# Nanobody mutants against the BFD-like [2Fe-2S] binding protein of Heliophilum fasciatum

Target: MAGNRTICATHDVDYLSIRKAMCAGARTTEELIKMAGVCAACDGCKTELDGILASVCGCKKVSLQAVVDAVNNGANTVEKVSEITGAGTGDGCGKCKVLIRNIIELGR

Starting nanobody, numbered sequentially along the chain: EVQLVESGGGQVETGGSLRLSCQASGSISSFSLMAWFRQRPGKEREFVATIIIEYGTTTYGSSVKGRFTISRDNAKSTVYLQMNSLKPEDTAVYYCYAMRNSRASWGQGTQVTVSS

Modelled complex:
Amino acid sequence: MAGNRTICATHDVDYLSIRKAMCAGARTTEELIKMAGVCAACDGCKTELDGILASVCGCKKVSLQAVVDAVNNGANTVEKVSEITGAGTGDGCGKCKVLIRNIIELGR
Amino acid sequence: EVQLVESGGGQVETGGSLRLSCQASGSISSFSLMAWFRQRPGKEREFVATIIIEYGTTTYGSSVKGRFTISRDNAKSTVYLQMNSLKPEDTAVYYCYAMRNSRASWGQGTQVTVSS
């Protein structure tokens, strides 16, 4: 999925707002309700939120768990994470790198 | 603890092909990624290829891109490395690598030798 799109139609919350919340540490649907304002009940939320929370990079599909595992096994820079996982190497992936840094900081 | 067993190594002439296999002791569907590394004579262990298990997304080292393909068979708990257009500089011990639950596991390695 490239570019921005509405995810929560009820509260008009878009994909980039959800990614900003994840870059600030959101990892669960409850945290996205609090930090991004999603309703979690509309068709967009039911269809999309779990997949967004489980991934780091929409342009190069990389799971959040692969990045967390790499970080916990010593990948302590964005470059090291990108080498082993491919995360942050796609076109327009600036926000993916911010999320990777947040994961490095939190270990989650 | 997961065990990883590599096979398929051997000797081959320049330009030839080999297929490496790495069988895991349990289901690979629970892994976040599996990868191949190699250690060439006198060099440090280096990244070769990764597959992100959930999505099947692959990433390659620059020296092997276009010649090597990583793939998996979840039913056989196996990851493969298809190596085509082999060169003498591909001579190395090839290691299988996997991550799950914030733990990394290494295979014992399999020797690949590419003769001139």

All structures and outcomes here are computed predictions, not laboratory measurements.

## S32R+R100S

In the starting design, the first template, Ser32 of CDR1 lies against target Gln65 and Ala66 and hydrogen-bonds to Asp69, which CDR3 Arg100 only grazes. Predicted affinity following S32R+R100S is far lower. No reliable pose emerges, possibly because arginine overfills the serine's site, though neither mutation is tested alone.

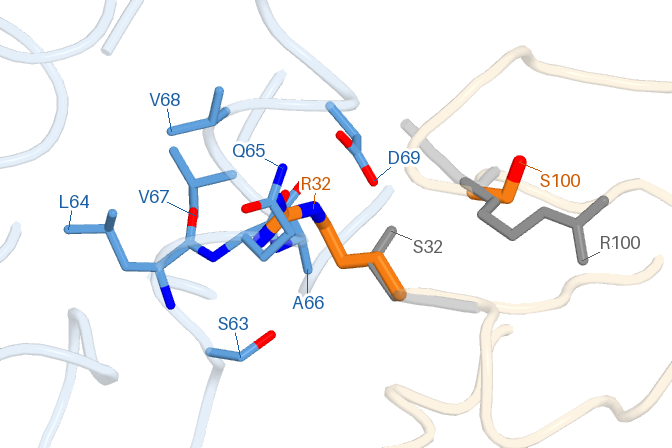
S32R+R100S laid onto the template's pose near target Gln65, Ala66 and Asp69, with old side chains gray, new ones orange and target residues blue. Dashes in these pictures mark polar contacts in a single prediction; only those that persist from model to model count as bonds in the text.

## Y97F+R100T

CDR3 residues Tyr97 and Arg100 make marginal contacts, the first with target Asn73 and Ile84, the second with Asp69. Y97F+R100T renders the binder much less sticky in the model. The complex is unresolved, which such light contacts do not explain.

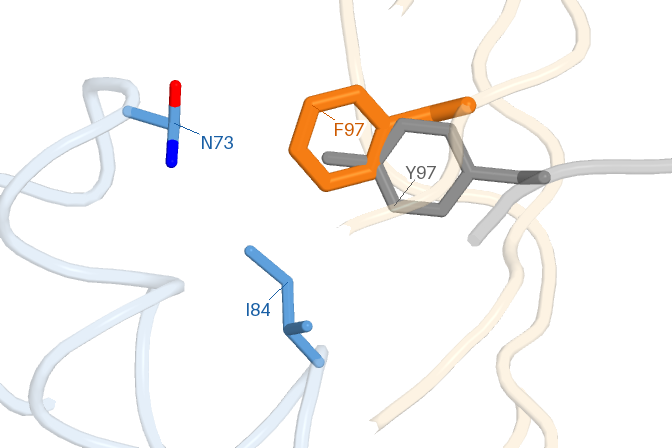
Y97F with target Asn73 and Ile84.

## I52W+A104N

Ile52 of CDR2 rests on target Val62 and Thr85, while the backbone of CDR3 Ala104 hydrogen-bonds to target Asn73. Carrying I52W+A104N, the modelled complex appears far less stable than the template. Its arrangement is uncertain; tryptophan may be too bulky, but Asn104 could also contribute.

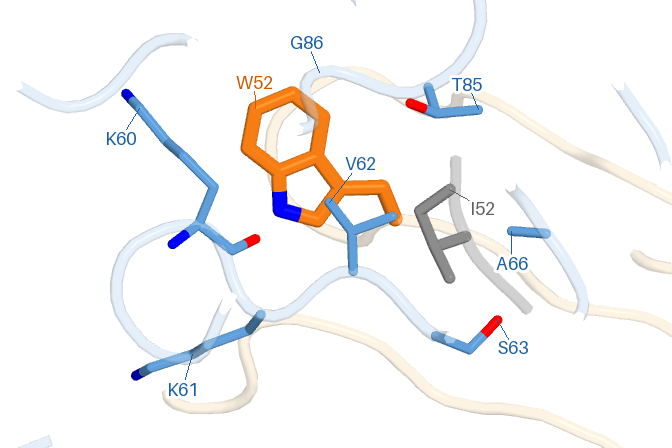
I52W with target Val62 and Thr85.

## T59N+S102L

CDR2 Thr59 touches target Gly86. CDR3 Ser102 contacts and hydrogen-bonds to target Asn72, and its backbone bonds to Asp69 and Asn73. Under T59N+S102L, the interface is predicted to strengthen, and this mutant becomes the template.

Asn59 keeps the Gly86 contact and adds a hydrogen bond to the target's Glu83 backbone. Leu102 loses the bond to Asn72 but retains the packing and backbone bonds. Binder Leu33 and Ala104 gain packing against target Ile84 and Asn73, respectively. The longer polar reach at 59 may help, although the two effects cannot be separated.

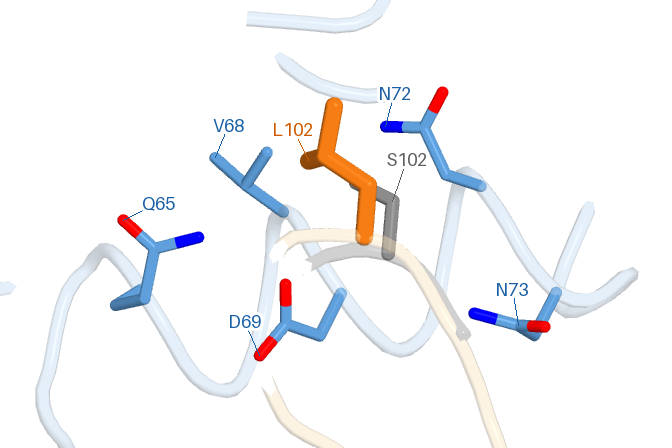
S102L with target Asp69, Asn72 and Asn73.

## L33K+N101R

CDR1 Leu33 sits against target Ile84 and Thr85, and CDR3 Asn101 brushes target Asp69. The affinity prediction for L33K+N101R is sharply down. No dependable pose is found, perhaps because lysine brings a charge onto a largely nonpolar patch.

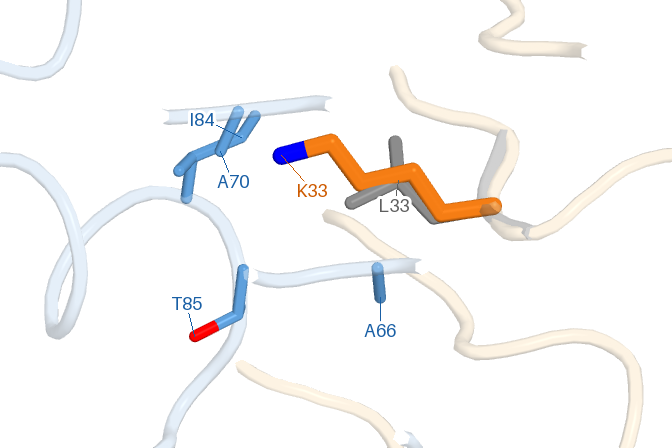
L33K laid onto the template's pose near target Ile84 and Thr85.

## I52L

This mutation exchanges Ile52, which contacts target Val62 and Thr85, for its isomer. Computed affinity turns out far lower, and the binder has no settled placement. Since size and hydrophobicity hardly change, the site probably depends on isoleucine's shape, which branches at the beta carbon.

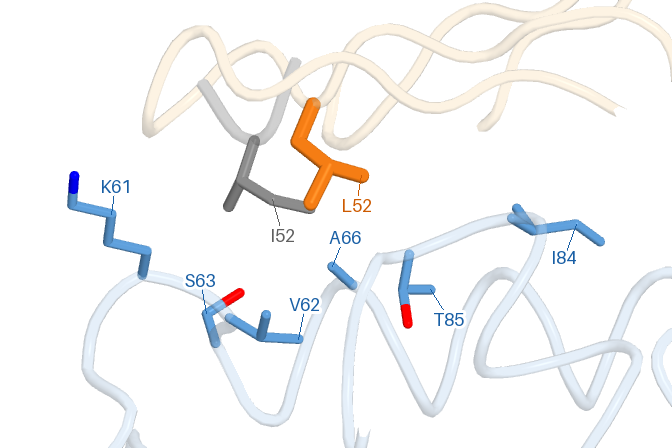
I52L with target Val62, Ala66 and Thr85.

## L33F+N101Y

Aromatic residues replace Leu33, which contacts target Ile84 and Thr85, and Asn101, at the edge of target Asp69. The pair makes the modelled binder much less adherent. Without a trustworthy pose, crowding by either ring remains a conjecture.

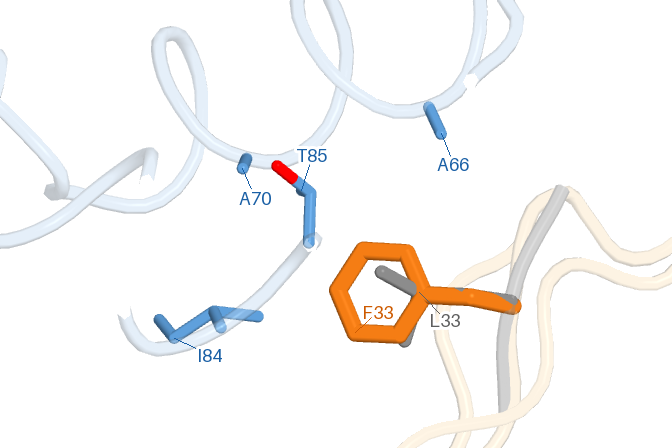
L33F with target Ala66, Ile84 and Thr85.

## N101T+L102M

Asn101 skims target Asp69, while Leu102 leans on target Asn72 and makes backbone hydrogen bonds to Asp69 and Asn73. With N101T+L102M, the predicted complex is far less stable than the template. Thr101 gains hydrogen bonds to target Gln65 and Asp69, but Met102 keeps only the Asn72 contact. The new bonds may come at the cost of the loop's original seating.

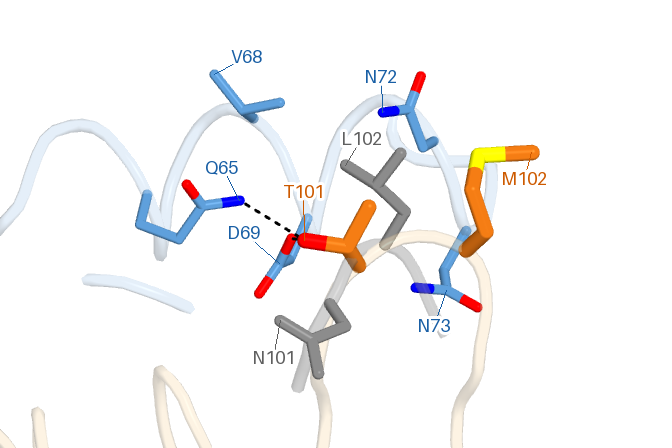
N101T+L102M with target Gln65, Asp69, Asn72 and Asn73.

## M99L

In the template, CDR3 Met99 lies on Asp69 and Ala70 of a target helix. Under M99L, the interface is expected to become stronger, and the mutation is carried forward. Leu99 keeps both contacts and also reaches target Asn73. Its forked, less flexible side chain probably fits the helix surface more closely.

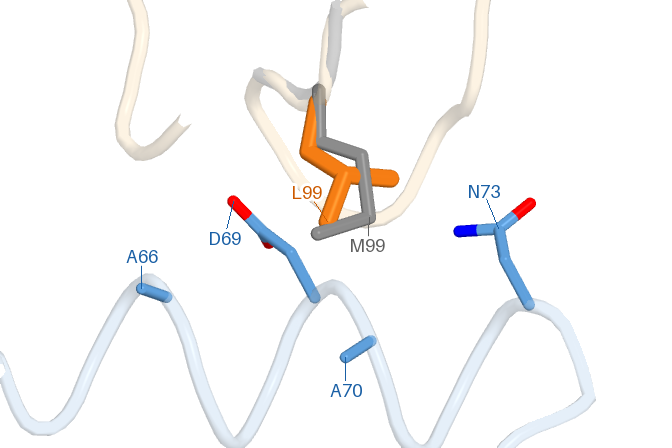
M99L with target Asp69, Ala70 and Asn73.

## L99V

Valine shortens Leu99, which spans target Asp69, Ala70 and Asn73. The predicted affinity falls steeply. Val99 retains only Asp69, and a new contact between binder Ile52 and target Ala66 does not compensate. Valine is probably too short to cover the site.

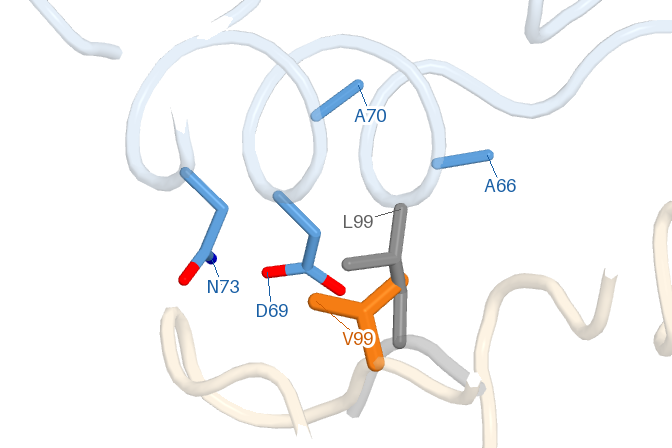
L99V with target Asp69, Ala70 and Asn73.

## L33F+Y97L

Leu33 now contacts target Ala66, Ile84 and Thr85, and Tyr97 also rests on Ile84. Computed affinity following L33F+Y97L is much lower. The model cannot place the binder reliably, possibly because both mutations reshape the packing around target Ile84.

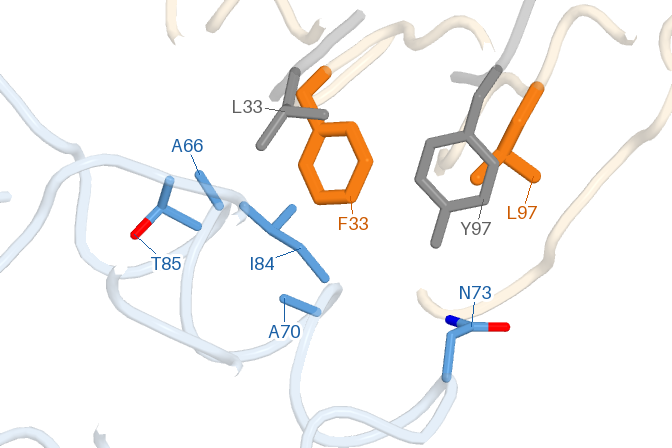
L33F+Y97L with target Ala66, Ile84 and Thr85.

## L33F+A35R

Both CDR1 positions face target Ile84: Ala35 touches it lightly, while Leu33 packs against it, Ala66 and Thr85. L33F+A35R leaves the binder far less sticky in the prediction. No credible pose results, and added bulk or a buried charge could be responsible. Every Phe33 mutant so far fares badly, but each carries a second mutation.

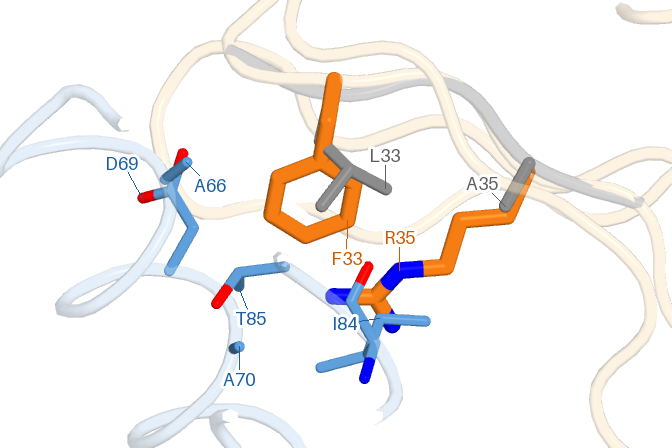
L33F+A35R laid onto the template's pose near target Ala66, Ile84 and Thr85.

## I52V+E54N

In CDR2, Ile52 bridges target Val62 and Thr85, whereas Glu54 has no consistent partner. Carrying I52V+E54N, the modelled complex appears less stable than the template.

Val52 keeps only Val62, and Asn54 grazes target Ser63. Binder Thr57 loses its packing on target Lys61, and binder Thr58 its backbone bond to Lys60. Valine's beta branch may explain a milder loss than with leucine, while its shorter reach may loosen the loop.

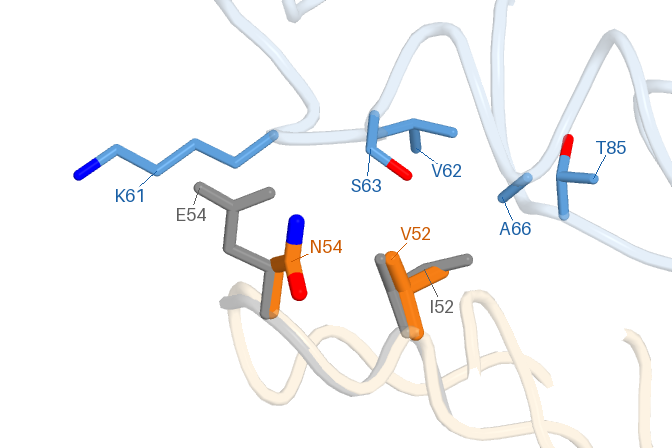
I52V+E54N with target Val62, Ser63 and Thr85.

## L102G

This mutation removes the side chain of Leu102, a residue that contacts target Asn72 and bonds through its backbone to Asp69 and Asn73. The interface is predicted to be about as strong as before, and the template stays.

Gly102 keeps only the Asp69 bond, and binder Leu33 and Ala104 lose packing on target Ala66 and Asn73. New hydrogen bonds from binder Tyr97 to Asn73 and from the Asn101 backbone to Asp69 may offset these losses.

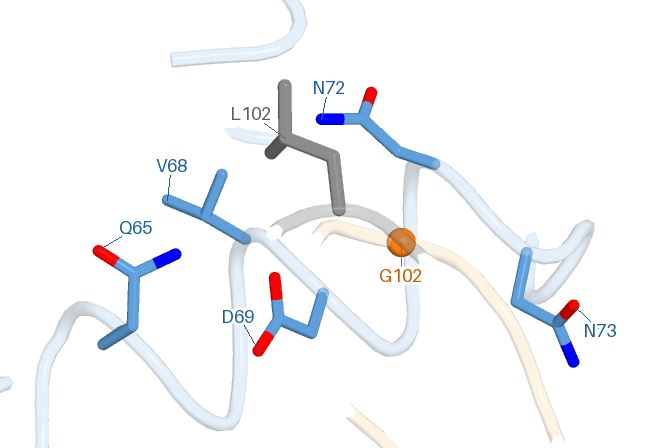
L102G with target Asp69, Asn72 and Asn73.

## L99Y

Tyrosine replaces Leu99 over target Asp69, Ala70 and Asn73. The computed affinity drops heavily, with no well-defined pose. The ring is probably too large for a site that accepts methionine and leucine.

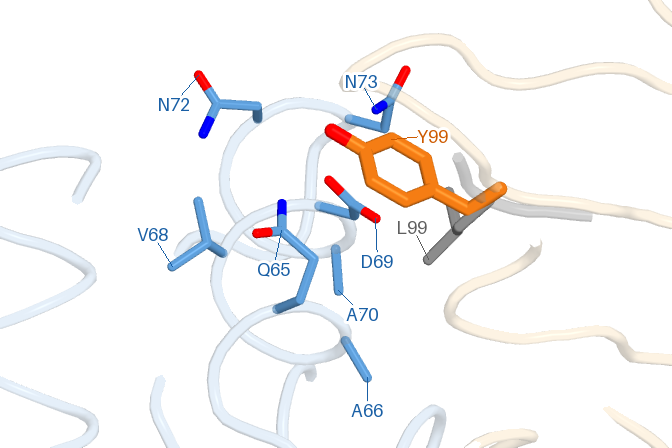
L99Y laid onto the template's pose near target Asp69, Ala70 and Asn73.

## T50N+R103T

CDR2 Thr50 hydrogen-bonds to the target's Ile84 backbone and contacts Ile84 and Thr85; CDR3 Arg103 just reaches target Asn73. Predicted affinity following T50N+R103T turns out far lower. The docking is uncertain. An amide may not reproduce the hydroxyl's bond geometry, though losing Arg103 could also matter.

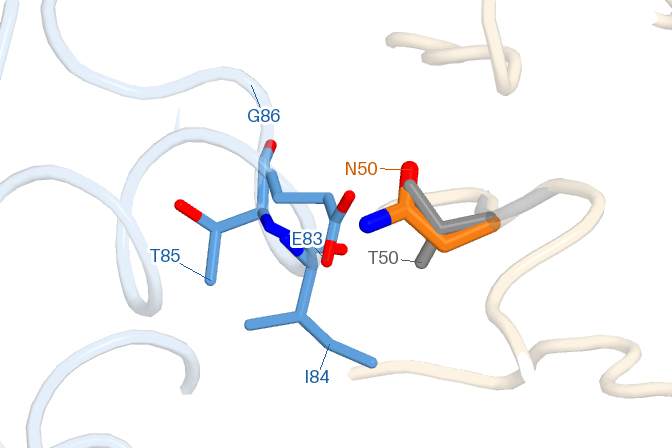
T50N laid onto the template's pose near target Ile84 and Thr85.

## T50S+N101K

Thr50 bonds to the target's Ile84 backbone and rests against Ile84 and Thr85, while Asn101 lies at the margin of target Asp69. T50S+N101K renders the modelled binder stickier, and the mutant becomes the template.

Ser50 keeps the hydrogen bond without the packing, and Lys101 still only skims Asp69. The contacts do not explain the gain; relief of crowding at 50 and longer-range attraction between lysine and aspartate are both possible.

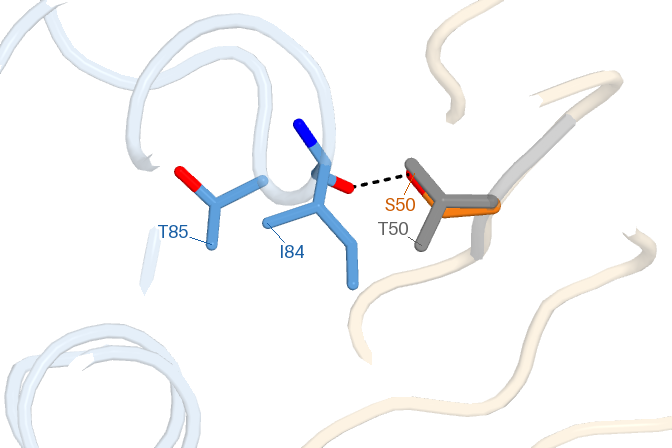
T50S with target Ile84 and Thr85.

## I52L+L99I

Two residues swap isomers: Ile52, on target Val62 and Thr85, and Leu99, on target Asp69, Ala70 and Asn73. The predicted complex is far less stable than the template, and its pose is unreliable. I52L alone does the same on an earlier template, so little can be inferred about Ile99.

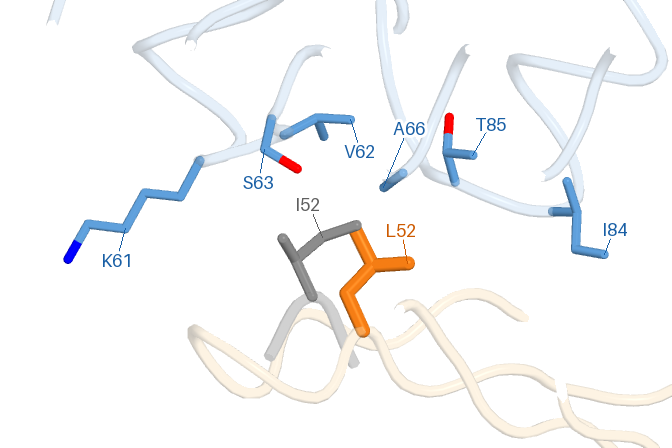
I52L with target Val62, Ala66 and Thr85.

## T57S

CDR2 Thr57 contacts target Lys60 and Lys61 and hydrogen-bonds to the Lys61 backbone. Under T57S, the interface is expected to be about equally strong, and the template is retained. Ser57 trades packing on Lys60 for a bond to its backbone, suggesting that the methyl group is dispensable.

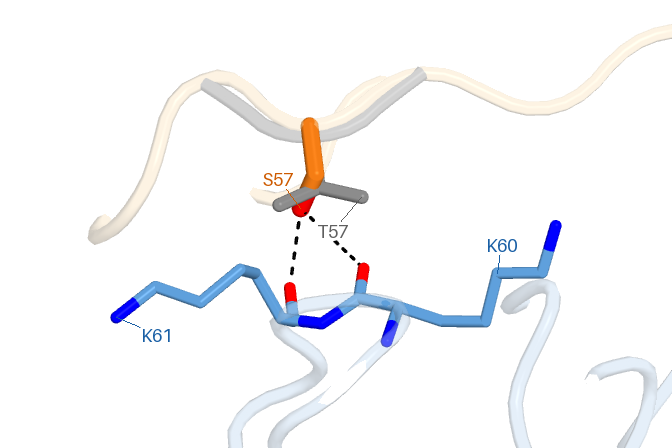
T57S with target Lys60 and Lys61.

## What the predictions favor

The best design carries T50S+T59N+M99L+N101K+S102L. Its interface is modelled with confidence, and its predicted binding is far better than that of the starting design.

Final sequence: EVQLVESGGGQVETGGSLRLSCQASGSISSFSLMAWFRQRPGKEREFVASIIIEYGTTNYGSSVKGRFTISRDNAKSTVYLQMNSLKPEDTAVYYCYALRKLRASWGQGTQVTVSS

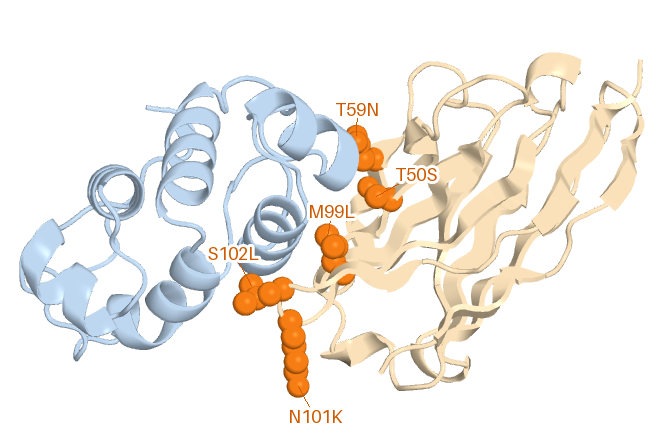
The final complex, with the target pale blue, the binder pale orange and side chains that differ from the start as orange spheres.

The predictions favor closely fitted aliphatic side chains at two binder positions: isoleucine at 52, against target Val62 and Thr85, and leucine at 99, across target Asp69, Ala70 and Asn73. Target Ile84 is surrounded by binder Leu33, Tyr97 and the framework residues Phe37 and Phe47, all retained from the start.

Small polar residues suit the target's exposed backbone: a hydroxyl at binder position 50 for Ile84, another at 57 for Lys61, and asparagine at 59 for Glu83. Binder Tyr55 and Thr58 also hold the target loop from Lys60 to Ser63. Along the target helix, binder Ser32 bonds to Asp69, and the CDR3 backbone at 102 and 104 bonds to Asp69 and Asn73. That backbone appears more important than the side chain at 102, where glycine is tolerated.

The clearest changes to avoid are leucine at 52 and valine or tyrosine at 99. Bulky or charged replacements at 32, 33 and 35 also look unfavorable, although that evidence comes only from double mutants.